The starting design is a 64-residue minibinder that lays two helices against 2-C-methyl-D-erythritol 2,4-cyclodiphosphate synthase from Gammaproteobacteria. All complexes described here are computational models, and the binding outcomes are predicted from them rather than measured.

Target sequence: MRIGHGFDVHKFGGENPLIIGGVRIPYPQGLLAHSDGDIALHAATDALLGAAALGDIGSLFPDTDSAYKGKNSRLLLRAAWKLITAKGYRLGNLDITLIFQEPKIALHIPQMRMHIAEDLGCCYIDDINIKATTTELLGFIGRGEGIACEAVGLLIR

Starting binder sequence: QSREELLYQLINVYKFYRKKFGRRRDTFDGFYDYFMDNFGEYADDIDEDELREMLREAYEEGRQ

Backbone model:
């Protein structure tokens, strides 16, 4: 068994919609990023790549490569997953923690879990978990300046 | 958030419920109880009778 961890932080801003777990969330701002800013998929991808010892999303899918620049994060997750399964790995489970104050996203989490399960070819939806927490109005997250996300992935071979 | 946006979210909650629990648990009462146990707080601003009707709409629409 192999464990990997992903961690990502993004500032609110820019012209893009807020997209988390492949779901567009109604909100006045999105996240500042070179991609679609999907912080949940970025953290998840890094966790799975880390578990496979394949580096991180930035090294595999550089912003300078026009094939990946500004692309949908679900496509990047699927591309990473293809490399991981080619090494003979399968998913154990994936646990994602979103850390932010607003907006409320609980009703969107089921769709996010379904998207990730689809992208990883999961037979069991309970292999994918997503949860959210605030920082109790503390710090830059509590001030609504941005959001953080971490993910832990388990690979089995 | 508009009624249409909420209904869309509830449809996806139902589809998730169906995927998680399978056909044996695929009843309106099962879905209603699951929703109220896991998401009731997130719909507190909605009249209870109206919420129940929206959950029924989501159940019926999501079963197509």
């Amino acid at each position: 068994m192999r464990i990997g961890h992903g961690f990502d932080v993004h500032k609110f801003g820019g012209e893009n919609p807020l997209i988390i777990g492949g779901v567009r969330i109604p909100y006045p701002q999105g996240l500042l990023a070179h991609s679609d800013g999907d912080i949940a998929l970025h953290a998840a991808t890094d966790a799975l790549l880390g578990a496979a010892a394949l580096g991180d999303i930035g090294s595999l899918f550089p912003d300078t490569d026009s094939a990946y620049k500004g692309k949908n994060s679900r496509l990047l997750l699927r591309a990473a997953w293809k490399l991981i399964t080619a090494k003979g790995y399968r998913l154990g489970n994936l646990d994602i923690t979103l850390i932010f104050q607003e907006p409320k996203i609980a009703l969107h989490i089921p769709q996010m879990r379904m998207h990730i399960a689809e992208d990883l070819g999961c037979c069991y939806i309970d292999d994918i978990n997503i949860k959210a927490t605030t920082t109790e109005l503390l710090g830059f997250i509590g001030r609504g300046e941005g959001i953080a996300c971490e993910a832990v992935g388990l690979l089995i071979r | 958030q508009s009624r249409e946006e909420l209904l869309y979210q509830l449809i996806n909650v139902y589809k998730f419920y169906r995927k998680k629990f399978g056909r044996r648990r695929d009843t309106f009462d099962g879905f209603y109880d699951y929703f109220m146990d896991n998401f009731g707080e997130y719909a507190d601003d909605i009249d209870e009778d109206e919420l129940r009707e929206m959950l029924r709409e989501a159940y019926e629409e999501g079963r197509q």

The binder's first helix runs along the target from Leu107 and His108, past Pro110, Gln111, Arg113 and Met114, to Ile125 and Asp126. Its second helix brings Phe35, Phe39 and Tyr42 around target Leu107. Each mutant is built on the best design so far, called the template, and compared with it. Replacements always refer to the binder, and their contact partners to the target.

The first mutant is Gln9Ala + Val13Ile + Arg23Pro. Gln9 packs against Leu107 and His108 and hydrogen-bonds to the latter, Val13 grazes Leu107 and Pro110, and the loop residue Arg23 has no stable partner. The prediction is that binding stays about the same, so the template stands. Ala9 gives up the hydrogen bond, Ile13 settles against Leu107 and Pro110, Pro23 stays clear, and binder Glu5 now rests on target Pro26. Losses and gains may cancel.

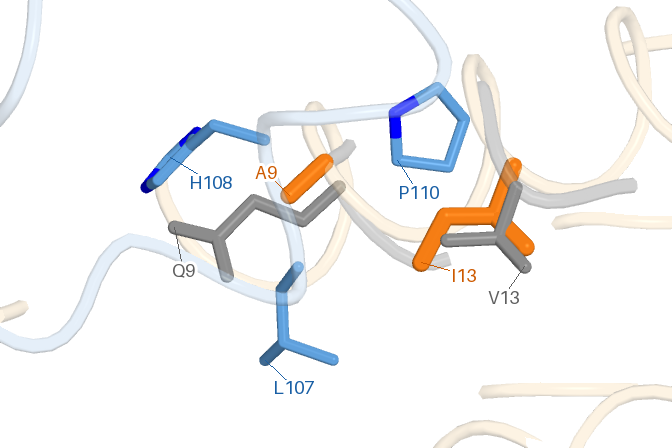
Gln9Ala and Val13Ile beside target Leu107, His108 and Pro110, with old side chains gray, new ones orange and target residues blue. Each close-up shows one of several predicted models, with close polar atoms joined by dashes; the text counts only contacts that most of the models share.

In Leu6Val + Asn12Gln, the leucine being replaced brushes Leu107, and the asparagine packs on Gln111 and hydrogen-bonds to it. This binder is predicted to underperform the template by far. No reliable pose emerges, so contacts cannot explain the loss, although β-branched valine generally suits a helix less well than leucine.

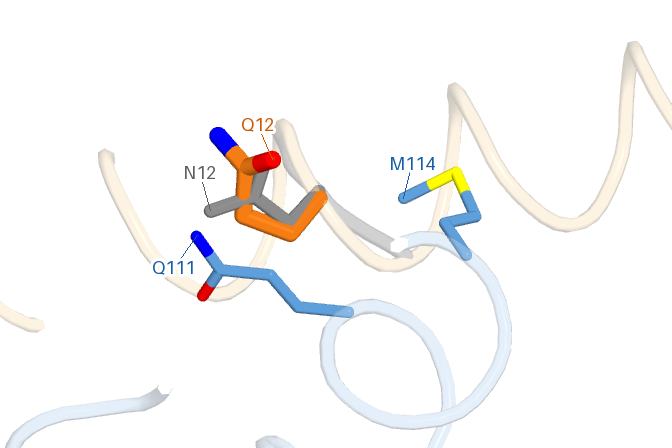
Asn12Gln, laid onto the template's pose, near target Gln111 and Met114.

Gln9Arg + Lys20Arg + Phe35Ala alters the hydrogen-bond partner of His108, a lysine that touches Ile125 and forms a salt bridge with Asp126 close to Arg113, and a ring that rests on Leu107. For this mutant, we would expect much weaker binding than the template's. Its placement is uncertain. Removing the ring may leave a hollow beside Leu107, and a bulkier cation may sit poorly near Arg113.

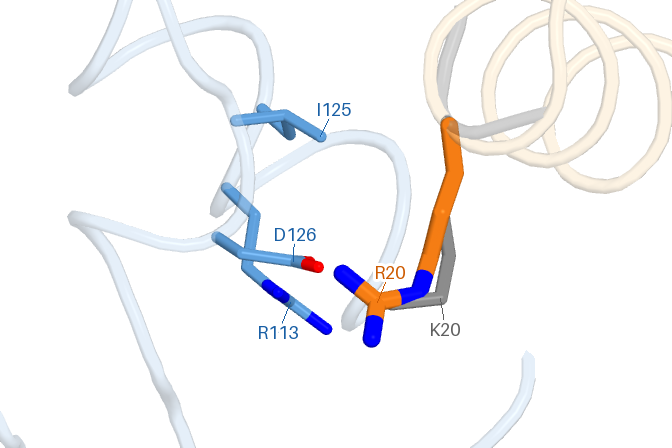
Lys20Arg, superimposed on the template's pose, with target Arg113, Ile125 and Asp126.

Glu5Tyr + Phe16Tyr changes a glutamate that just reaches Pro26 and a phenylalanine lodged among Pro110, Arg113, Met114 and Ile125. Put simply, the modelled binder sticks far less tightly. It finds no dependable pose. A hydroxyl may be costly in the largely nonpolar site around position 16, but Tyr5 could also contribute.

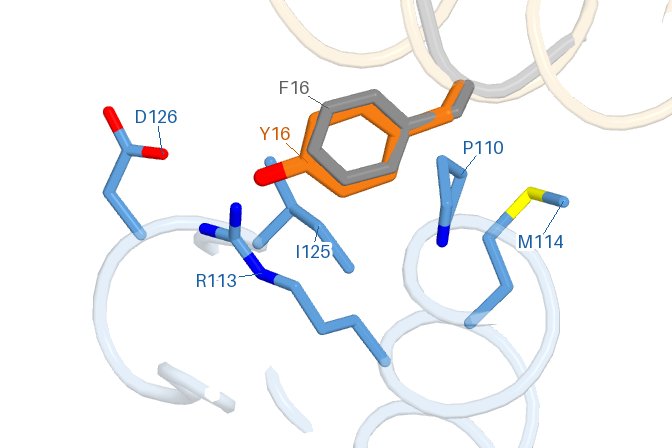
Phe16Tyr, overlaid on the template's pose, among target Pro110, Arg113, Met114, Ile125 and Asp126.

Consider Val13Ile + Lys19Arg + Lys20Glu, where the valine skims Leu107 and Pro110, both lysines touch Ile125, and Lys20 pairs with Asp126. Relative to the template, predicted affinity is sharply lowered. The pose is unresolved. Since Ile13 is tolerated in the first mutant, suspicion falls on the other replacements, particularly Glu20, which would put like charges where the salt bridge was.

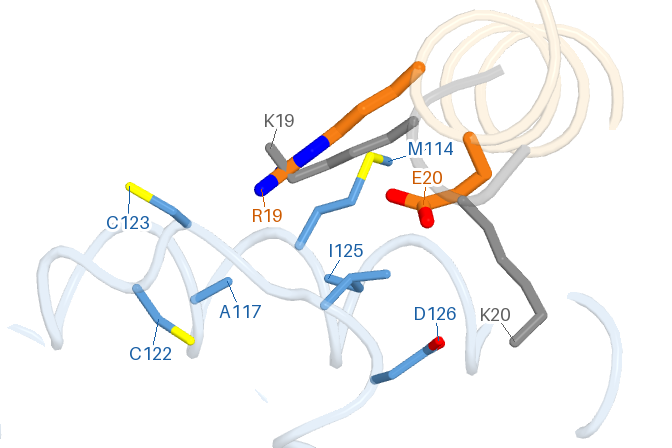
Lys19Arg and Lys20Glu with target Met114, Ala117, Cys122, Cys123, Ile125 and Asp126.

Phe16Leu + Lys20Glu + Phe39Trp replaces the ring beside Met114, the partner of Asp126, and a ring covering Ala106, Leu107 and Pro110. Modelled against the target, it shows a large loss in affinity. No convincing complex forms. Leucine may underfill one site, tryptophan may crowd another, and the charge reversal recurs, but these effects cannot be separated.

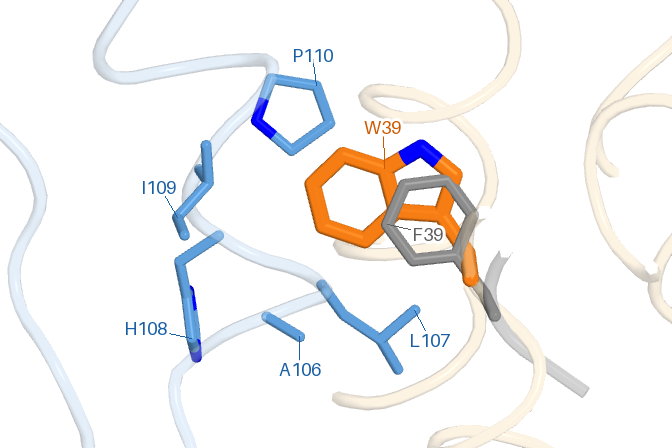
Phe39Trp, placed on the template's pose, beside target Ala106, Leu107, His108, Ile109 and Pro110.

In Ile11Thr + Lys19Leu, the isoleucine makes no lasting target contact and the lysine leans on Ile125. The models suggest that the pair strengthens binding, and this mutant becomes the template. Thr11 stays out of the interface, while Leu19 packs against both Met114 and Ile125. A branched hydrocarbon plausibly suits this hydrophobic patch better than a flexible, charged chain, though Thr11 may act indirectly.

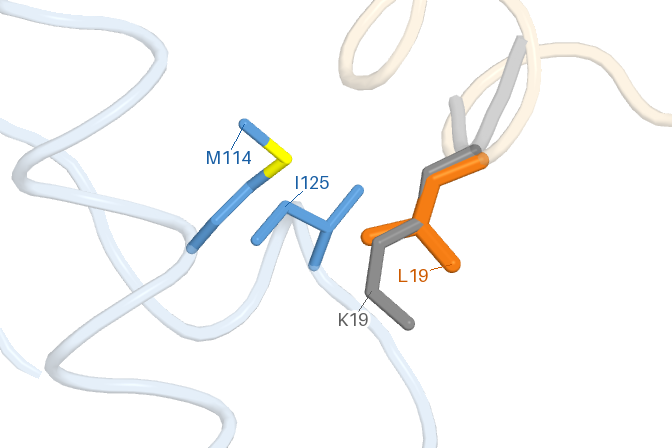
Lys19Leu beside target Met114 and Ile125.

Phe35Leu + Glu41Trp exchanges a ring on Leu107 and a glutamate with no steady partner. The resulting binder is expected to underperform the template. Leu35 loses hold of the target, whereas Trp41 picks up Ala106. The new contact apparently does not make up for less cover over Leu107.

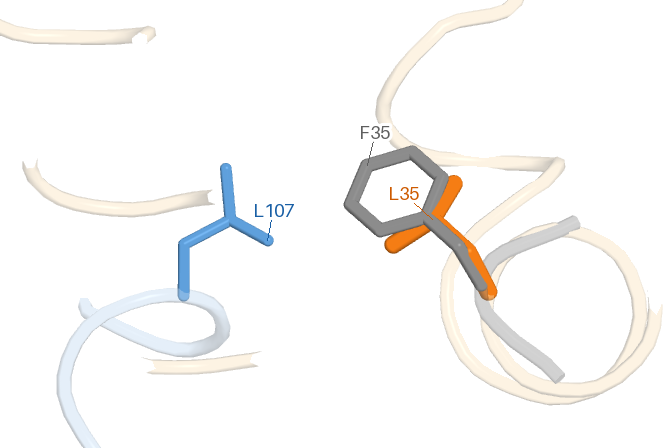
Phe35Leu next to target Leu107.

Leu6Glu + Tyr8Glu replaces a light touch on Leu107 and a hydrogen-bond partner of Gln111. Here we would expect weaker binding than the template's. Neither glutamate engages the target steadily, probably because the first is too polar for Leu107 and the second lacks tyrosine's reach.

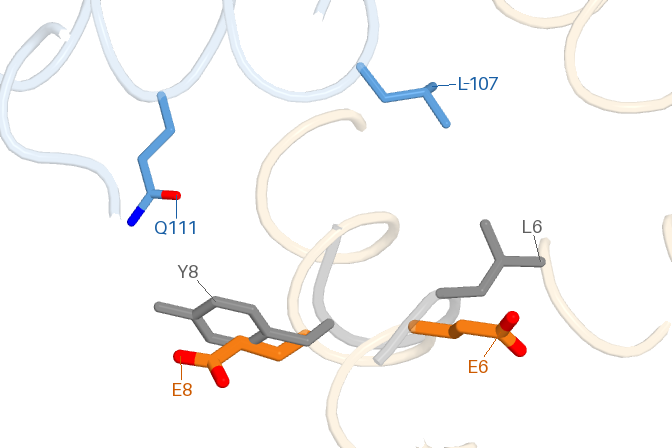
Tyr8Glu and Leu6Glu with target Leu107 and Gln111.

Asn12Gln + Val13Ile + Ala43Val enlarges the asparagine hydrogen-bonded to Gln111, the valine at the edge of Leu107 and Pro110, and a loop alanine away from the target. In plain terms, the binder is predicted to stick more tightly, and all three replacements enter the template. Gln12 packs on Gln111 without the hydrogen bond, Ile13 fills in against Leu107 and Pro110, and Val43 just reaches Leu107. Fuller nonpolar packing is the likely benefit, though no single replacement can be credited. Gln12 is evidently acceptable here, which points to Val6, or the different background, in the earlier Leu6Val + Asn12Gln loss.

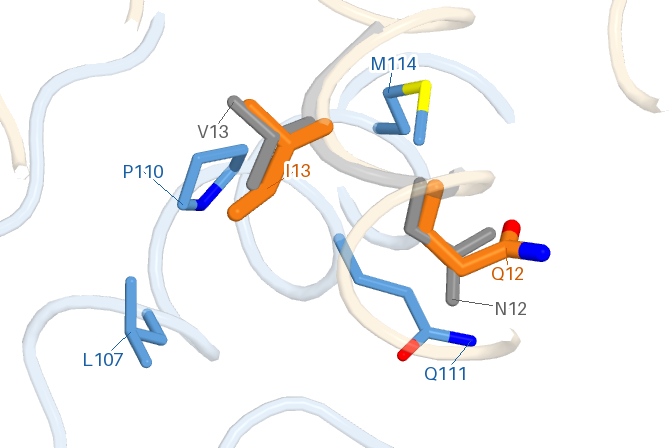
Asn12Gln and Val13Ile with target Leu107, Pro110, Gln111 and Met114.

Take Phe16Tyr + Phe35Leu + Tyr42Lys, which changes the rings lying, respectively, between Pro110 and Ile125, on Leu107, and across Ala106 and Leu107. Computed affinity falls far below the template's. Tyr16 keeps its neighbours and adds a hydrogen bond to Arg113, Lys42 retains both partners, and Leu35 again loses contact. The added bond may not repay the burial of a hydroxyl and the removal of two rings from Leu107.

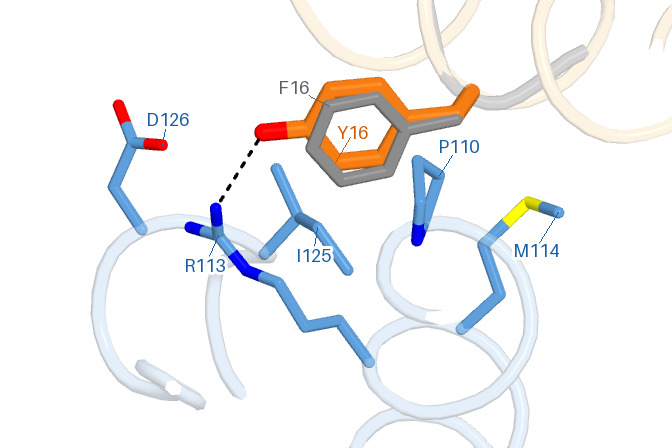
Phe16Tyr among target Pro110, Arg113, Met114, Ile125 and Asp126.

Gln1Met + Gln9Ala alters the terminal residue, which has no stable contact, and the glutamine that packs on Leu107 and hydrogen-bonds to His108. Modelled against the target, this mutant shows a gain in affinity and becomes the template. Met1 grazes His108, Ala9 lightly touches Leu107 and His108, and binder Glu5 again settles on Pro26. Small, helix-favoring alanine may let the helix sit closer. However, Ala9 comes with no net gain in the first mutant, so Met1 or the intervening replacements may matter.

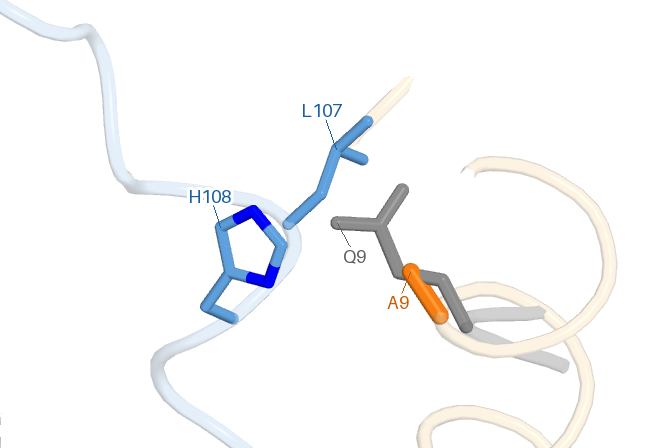
Gln9Ala beside target Leu107 and His108.

In Gln12Arg + Ile13Lys + Val43Leu, the outgoing residues respectively rest on Gln111, pack against Leu107 and Pro110, and brush Leu107. The forecast is that these replacements greatly weaken binding. The binder cannot be placed reliably. One plausible cause is that Lys13 brings a charge into the nonpolar centre of the interface.

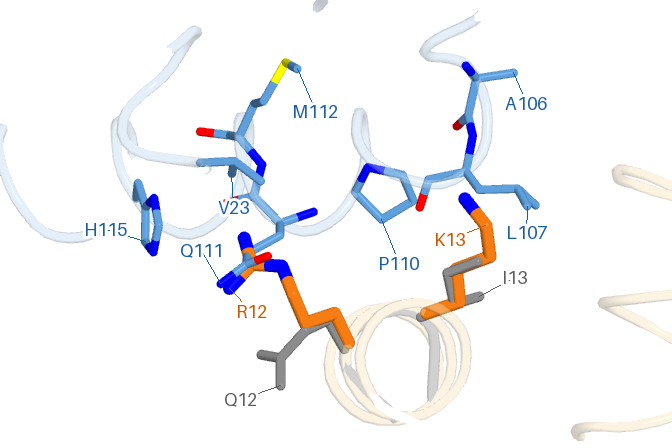
Ile13Lys and Gln12Arg, laid onto the template's pose, with target Val23, Ala106, Leu107, Pro110, Gln111, Met112 and His115.

Ala9Gly + Gln12Tyr + Phe39Tyr changes the methyl group near Leu107 and His108, the glutamine on Gln111, and the ring over Ala106, Leu107 and Pro110. This binder is predicted to fall well short of the template. Tyr12 adds Met114 to its contacts, but Gly9 loses touch and Tyr39 lets go of Pro110. Elsewhere, binder Glu5 leaves Pro26, Tyr8 loses its bond to Gln111, and Lys20 leaves Ile125. Such scattered losses suggest a shifted helix, perhaps loosened by glycine or displaced by the tyrosines.

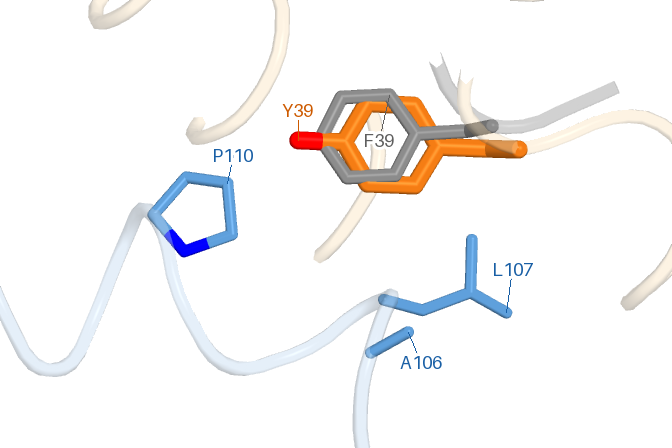
Phe39Tyr with target Ala106, Leu107 and Pro110.

Leu6Gln + Ile13Leu + Lys15Leu replaces residues that respectively skim Leu107, bridge Leu107 and Pro110, and lie against Met114. We would expect binding much weaker than the template's. Gln6 disengages, Leu13 keeps only Pro110, and Leu15 scarcely reaches Met114. The binder also loses the Glu5 contact with Pro26, the Tyr8 bond to Gln111 and the Leu19 contact with Met114. Shape seems to matter as much as hydrophobicity, since leucine does not reproduce the fit of its isomer at position 13.

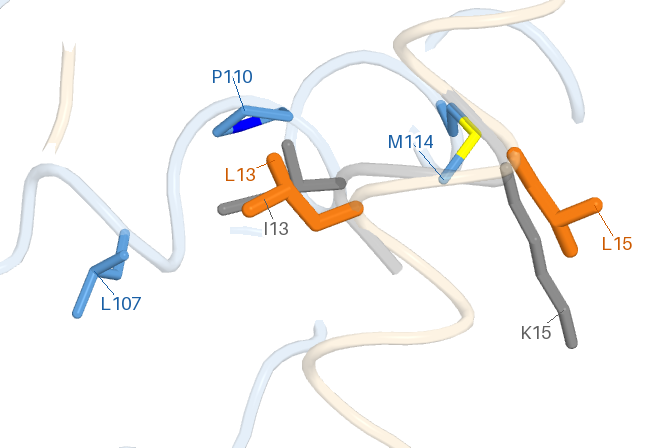
Ile13Leu and Lys15Leu with target Leu107, Pro110 and Met114.

Glu5Trp + Lys20His + Phe39Met changes the contact with Pro26, the salt bridge to Asp126, and the ring spanning Ala106, Leu107 and Pro110. In short, the modelled binder holds on much less tightly. Trp5 still touches Pro26, His20 stays on Ile125 but offers Asp126 only a hydrogen bond, and Met39 misses Ala106. Losing both an ion pair and a broad aromatic face may explain the drop.

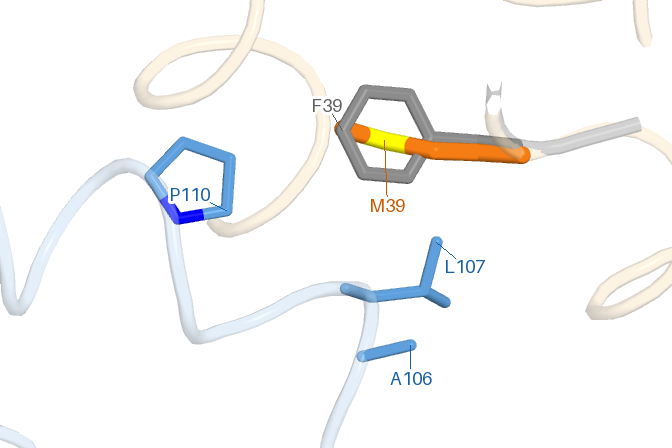
Phe39Met beside target Ala106, Leu107 and Pro110.

Consider Phe35Leu + Phe39Ile + Val43Gly, all at positions that touch Leu107, with Phe39 also covering Ala106 and Pro110. Predicted affinity is steeply lowered relative to the template. No trustworthy pose remains. Every replacement is smaller, which probably strips away much of the wall around Leu107.

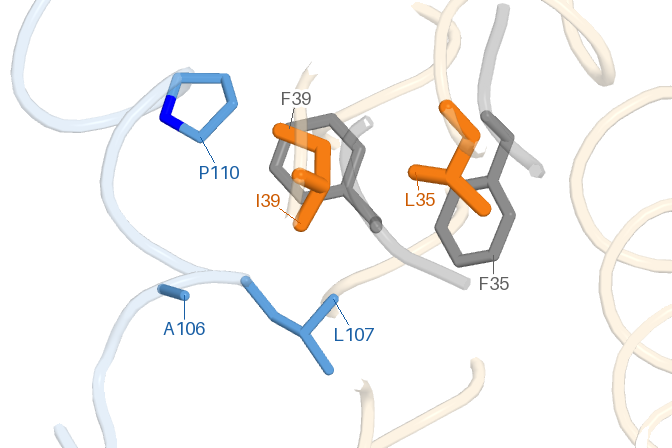
Phe39Ile and Phe35Leu with target Ala106, Leu107 and Pro110.

Phe16Glu + Tyr42Leu replaces the ring among Pro110, Arg113, Met114 and Ile125 and the ring on Ala106 and Leu107. The computed result is a large loss in affinity. Leu42 keeps both partners. Glu16 still touches Pro110 and Met114 and forms a salt bridge with Arg113, but it lies near the like-charged Asp126, and both it and binder Leu19 lose Ile125. An ion pair appears a poor substitute for hydrophobic packing here.

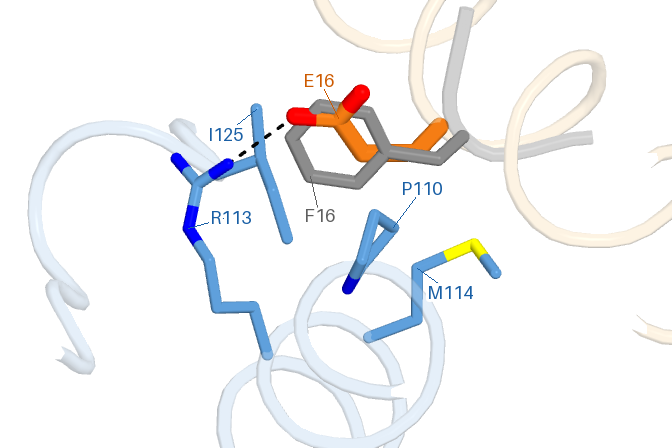
Phe16Glu with target Pro110, Arg113, Met114 and Ile125.

The best design overall carries Gln1Met + Gln9Ala + Ile11Thr + Asn12Gln + Val13Ile + Lys19Leu + Ala43Val. It is predicted to bind far better than the starting design, and its interface is modelled with confidence.

Final binder sequence: MSREELLYALTQIYKFYRLKFGRRRDTFDGFYDYFMDNFGEYVDDIDEDELREMLREAYEEGRQ

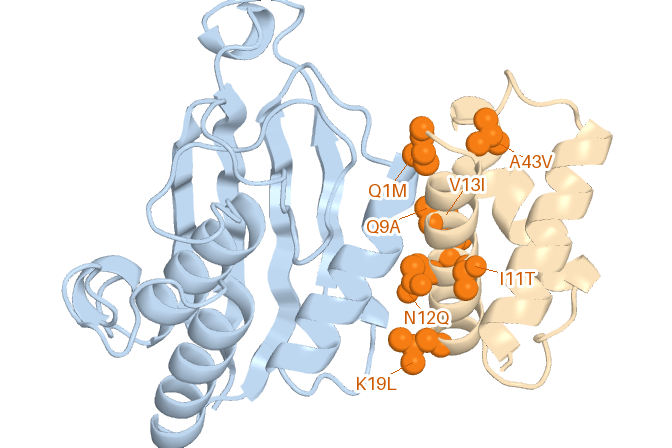
The final complex, with the target pale blue, the binder pale orange and side chains that differ from the start as orange spheres.

The predictions favor a closely fitted hydrophobic face, although the mutants all combine replacements and each position's role is therefore inferred. Binder Phe16 fills the site formed by target Pro110, Arg113, Met114 and Ile125, with Leu19 and the chain of Lys15 extending the cover over Met114. Phe35, Phe39 and Tyr42 enclose Leu107, and Ile13 fits between Leu107 and Pro110. At the margins, the models favor keeping Leu6, a small alanine at position 9, Glu5 on Pro26, Tyr8 and Gln12 on Gln111, and Lys20 paired with Asp126. They disfavor shrinking, enlarging or hydroxylating the phenylalanines, placing charges at positions 13 or 16, and giving up the lysine at position 20.